Designing a minibinder against a MarR family regulator

The target was a MarR family EPS-associated transcriptional regulator from a Gammaproteobacteria bacterium.

Target sequence: MTDNNKNNDKDLEVLRYLENQEKISQRELSANLGISLGKVNFILKALVEKGNVKARNFINNKNKRAYAYYLTPKGIEEKTRLTINFFKRKMQEYDDIKKELKQLEDEINKNKKENE

Starting binder sequence: DEQEARELMILAIQAASYANLKKNPPAYSKEEIEEFIEIAKKQKENYKSERARKIVEKRIKYLEKLIQ

All structures and binding effects described here were computed rather than measured.

The first step made the change I39->K in the binder's second helix, where isoleucine rested against the target's P73 and E77. The variant's predicted affinity was about the same, so the starting design remained the incumbent, the best design so far. Lysine kept both contacts and formed a salt bridge with E77. Such charge pairs compete with water, which may explain the lack of gain.

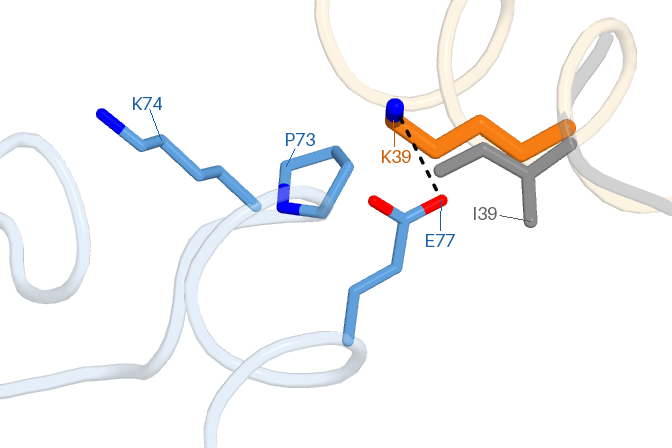
I39->K is shown with the old side chain in gray, the new one in orange, and target residues P73, K74 and E77 in blue. Throughout, dashed lines are the polar contacts of just the one model drawn; some don't hold up in repeat predictions, and the text doesn't count them.

Next came A16->P in the first helix, where alanine only grazed the target's E19 and K79. The variant was predicted to be a better binder than the incumbent and replaced it. Proline touched the same residues just as lightly, so the contacts did not explain the gain.

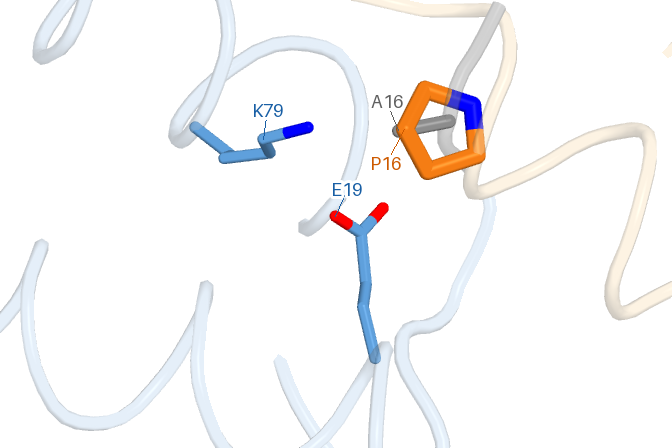
A16->P is shown beside target residues E19 and K79.

The following step combined Y28->W and E35->A. Y28, in a binder loop, lay against the target's Y70 and hydrogen-bonded to its L71 backbone, while E35, in the second helix, touched the target's P73. Relative to the incumbent, the pair lowered predicted affinity and was dropped. Tryptophan kept the tyrosine's contacts and also reached the target's T72, P73 and I76, but alanine made no lasting contact, and the binder's Q14 lost a hydrogen bond to target T80. These losses may have outweighed the added packing, though neither change was tested alone.

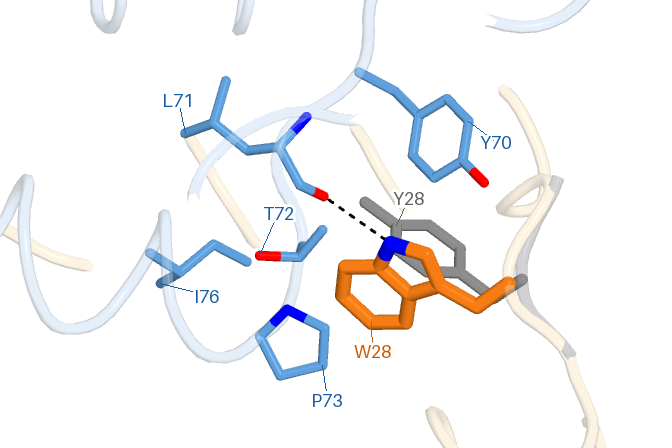
Y28->W is shown with target residues Y70, L71, T72, P73 and I76.

P16->N replaced the proline that brushed the target's E19 and K79. The binder bearing it was expected to stick about as well as the incumbent, so proline stayed. Asparagine hydrogen-bonded to the target's E19 and N20, and other contacts appeared farther away, but a backbone hydrogen bond between binder I13 and target K79 disappeared. The gains and the loss may have canceled.

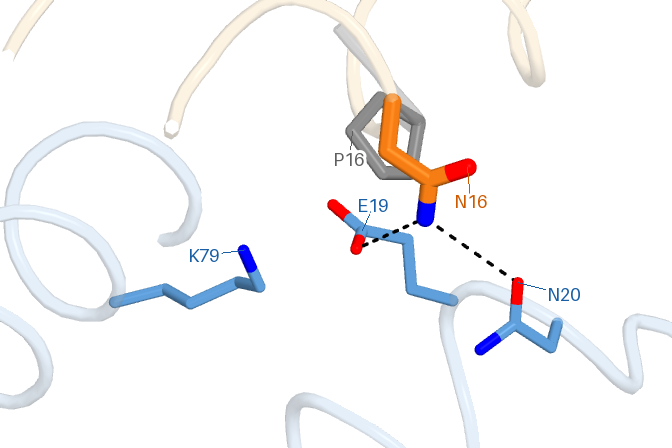
P16->N is shown near target residues E19, N20 and K79.

S17->V and K23->R were made together in the first helix. Serine had hydrogen-bonded to the target's E19 and touched its I76, whereas lysine had no steady partner. Predicted affinity increased, and both changes were carried forward. Valine nestled against the target's L71 and I76, and arginine formed a salt bridge with its E22. Covering a hydrophobic patch and pairing with an acidic residue were both plausible benefits, but their shares could not be separated.

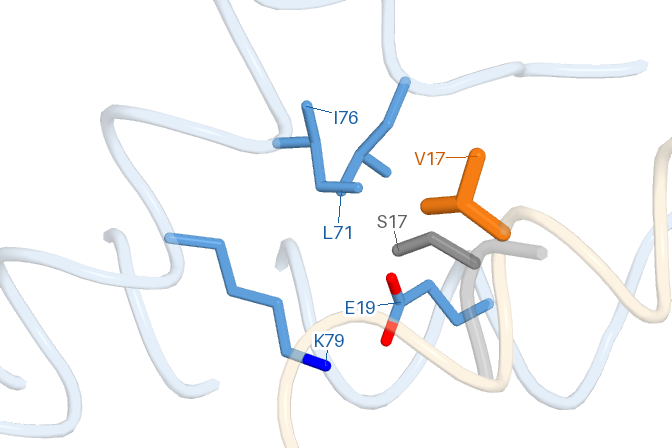
S17->V is shown among target residues E19, L71, I76 and K79.

Q14->E altered a first-helix glutamine that leaned on the target's I76 and hydrogen-bonded to its T80. The variant was predicted to be a far worse binder than the incumbent and was discarded. Glutamate retained the I76 contact but lost the hydrogen bond. Although similar in shape to glutamine, its charged side chain cannot donate a hydrogen bond, and it was probably costly to hold beside a hydrophobic residue.

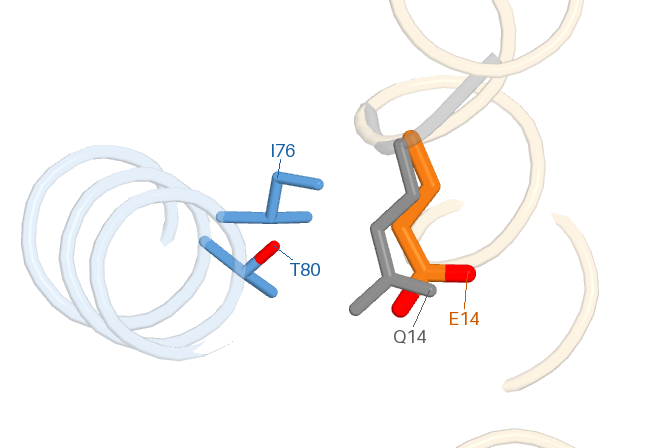
Q14->E is shown beside target residues I76 and T80.

In the second helix, E32->L replaced a glutamate that touched the target's K54 and P73 and formed a salt bridge with that lysine. Against the incumbent, the change sharply lowered predicted affinity and was not kept. The binder could no longer be placed reliably on the target, so no new contacts could be read. Losing the charge pair was a likely cause.

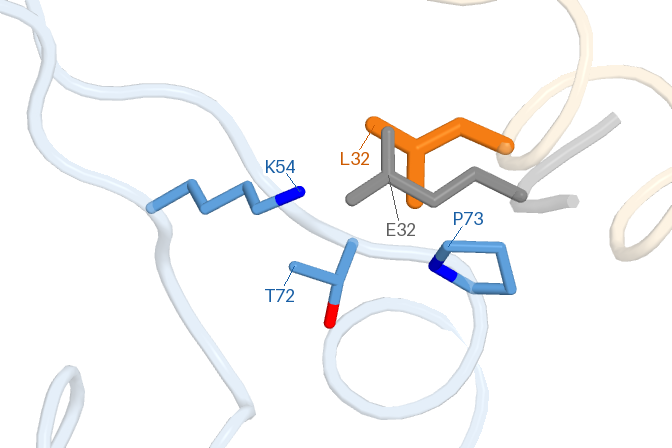
E32->L is shown with target residues K54, T72 and P73.

P16->E and F36->Y changed both helices at once. In the incumbent, proline rested on the target's E19, and phenylalanine on its T72 and P73. The binder bearing both was expected to stick far less well, and the pair was set aside. No dependable bound arrangement emerged. Glutamate may have been repelled by E19, or the tyrosine hydroxyl may have fitted poorly, but this step could not distinguish the two.

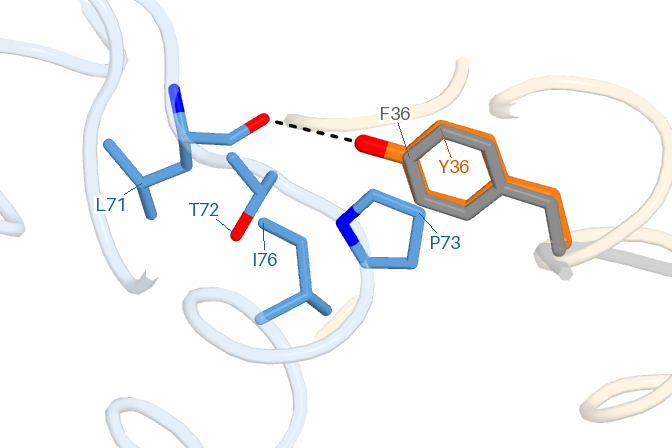
F36->Y is shown with target residues L71, T72, P73 and I76.

I10->A shortened a first-helix side chain that lay against the target's T80 and I84. The variant's computed affinity decreased, and isoleucine was retained. Alanine scarcely reached either residue. Although the binder's I13 and Q14 picked up contacts there, they apparently could not make up for the missing hydrophobic bulk.

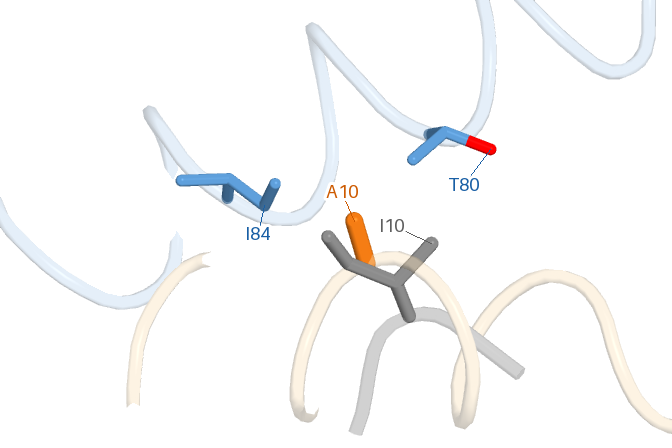
I10->A is shown beside target residues T80 and I84.

Q14->V returned to the glutamine that touched the target's I76 and hydrogen-bonded to its T80. This variant was predicted to be a much worse binder than the incumbent, so glutamine stayed. Valine, like glutamate, kept the I76 contact without the bond to T80. Because a neutral and a charged replacement fared alike, the missing hydrogen bond offered a simpler explanation than charge alone.

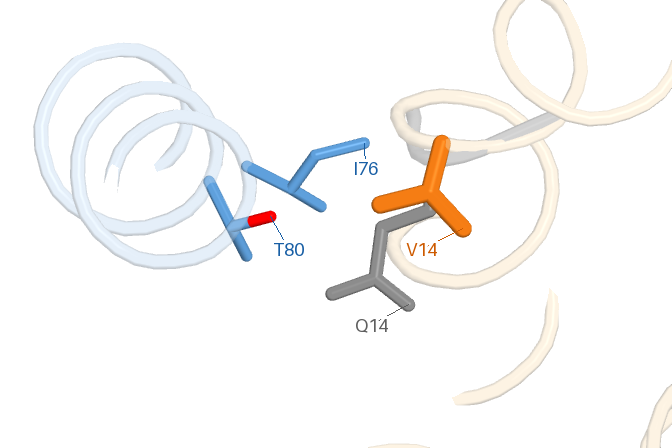
Q14->V is shown beside target residues I76 and T80.

I13->L exchanged one isomer for another in the first helix. Isoleucine sat against the target's K79, T80 and T83, with a backbone hydrogen bond to K79. With the incumbent as the baseline, the change lowered predicted affinity and was rejected. Leucine touched the target's T80, T83 and I84 but lost K79 altogether, suggesting that the point at which the side chain branched mattered as well as its hydrophobicity.

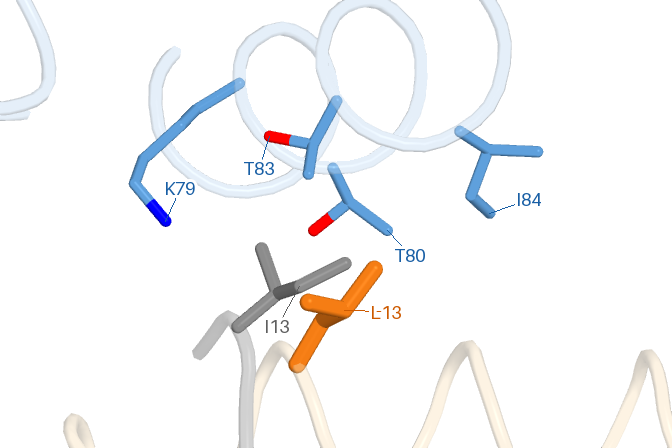
I13->L is shown among target residues K79, T80, T83 and I84.

E35->S shortened the second-helix glutamate that touched the target's P73. The binder bearing it was expected to stick about as well as the incumbent, which remained in place. Serine still reached P73, so neither the length nor the charge of glutamate seemed essential here.

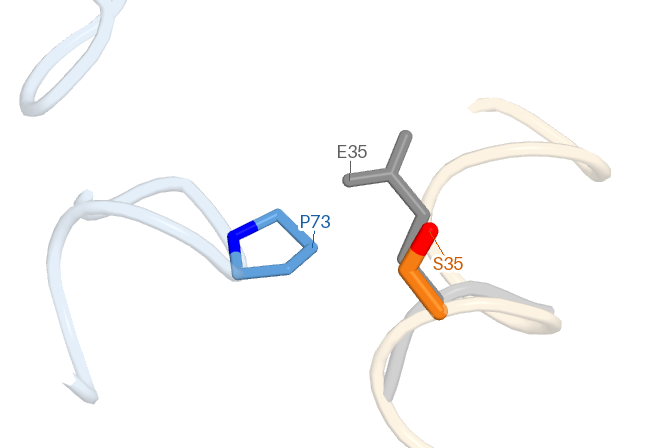
E35->S is shown next to target residue P73.

N20->Q added a methylene group to a first-helix asparagine that made only glancing contact with the target's E19 and E22. Predicted affinity increased greatly, and the variant became the incumbent. Glutamine hydrogen-bonded to the target's backbone at L18, Y69 and L71, bonded to its E22, and lay against E22 and Y70. Nearby, binder Y18 met target I76, and binder R23 bonded to the backbone of target E19. The extra length probably brought the amide within reach of backbone groups that asparagine had missed.

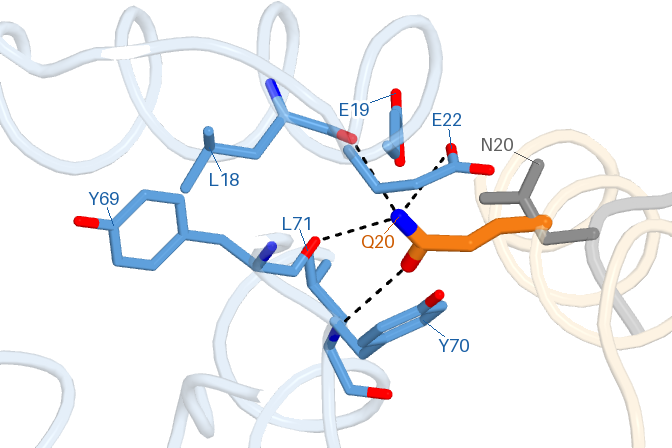
N20->Q is shown with target residues L18, E19, E22, Y69, Y70 and L71.

A27->G removed the methyl group of a loop residue that touched the target's Y70 and made backbone hydrogen bonds with its K54 and R56. The variant was predicted to be a worse binder than the incumbent and was dropped. Glycine kept only the bond to K54, and the binder's Q20 lost its bonds to target E22 and L71. A more flexible loop with less packing may have loosened this whole region.

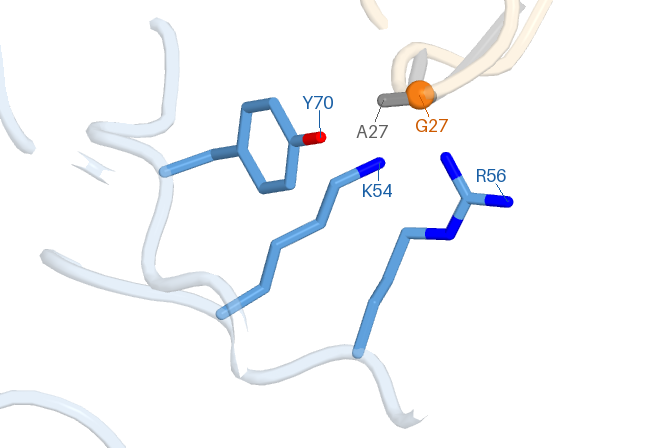
A27->G is shown near target residues K54, R56 and Y70.

Q20->V replaced the glutamine that bonded to the target's E22 and to its backbone at L18, Y69 and L71. Compared with the incumbent, the change lowered computed affinity and was not adopted. Valine touched only the target's Y70. Its short, nonpolar side chain could form none of those hydrogen bonds, which likely accounted for the decline.

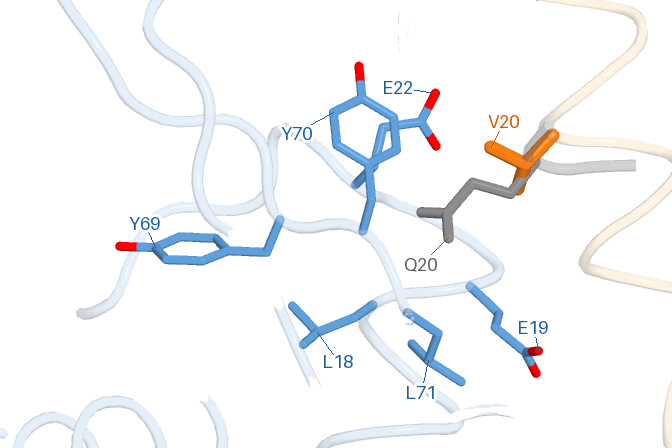
Q20->V is shown with target residues L18, E19, E22, Y69, Y70 and L71.

Q20->F put an aromatic ring in place of the same hydrogen-bonding glutamine, which also rested on the target's E22 and Y70. The binder bearing it was expected to stick far worse than the incumbent, so glutamine was retained. Phenylalanine preserved that packing but made no hydrogen bonds, and the binder's R23, N24 and A27 lost bonds to the target's E19, Y70 and K54, respectively. The bulky ring may have displaced its neighbors, adding to the cost of losing the amide.

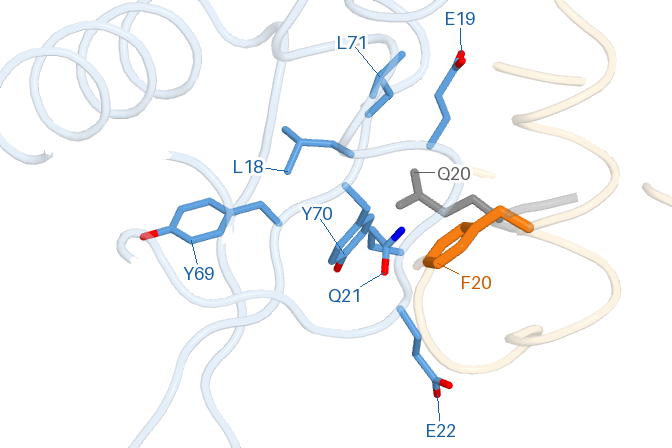
Q20->F is shown with target residues L18, E19, Q21, E22, Y69, Y70 and L71.

The best design overall carried A16->P, S17->V, N20->Q and K23->R, and was predicted to bind far better than the starting design.

Final binder sequence: DEQEARELMILAIQAPVYAQLKRNPPAYSKEEIEEFIEIAKKQKENYKSERARKIVEKRIKYLEKLIQ

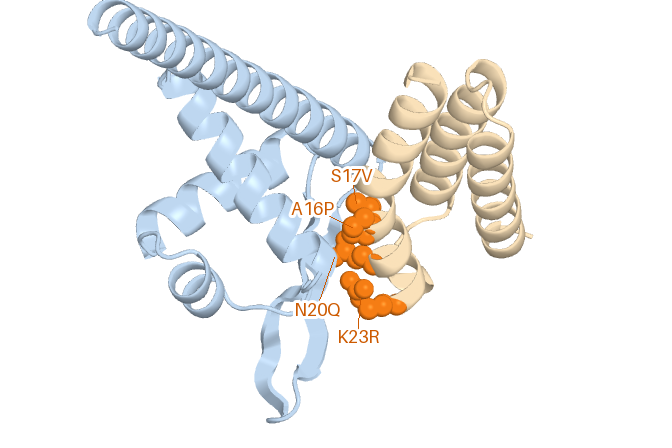
The final complex is shown with the target in pale blue, the binder in pale orange, and the side chains that differ from the start as orange spheres.

Taken together, the predictions favored well-placed hydrogen bonds set among hydrophobic contacts. On the binder's first helix, they favored glutamine at position 20, long enough to reach the target's backbone, and glutamine at 14, bonding to target T80. Isoleucines at 10 and 13 suited the target helix running through K79 to I84. Valine at 17 and arginine at 23 were favored as a pair, and proline or asparagine served about equally at 16. Beyond that helix, the predictions favored alanine at 27 against target Y70 and glutamate at 32 opposite target K54, while binder positions 35 and 39 tolerated serine and lysine, respectively.

The predictions argued against losing the amide at binder position 14 or 20, removing the charge at 32, trimming the side chain at 10 or 27, and shifting the branch at 13. Enlarging the binder's Y28 or F36 was disfavored only in company with another change, so keeping those rings was the cautious choice.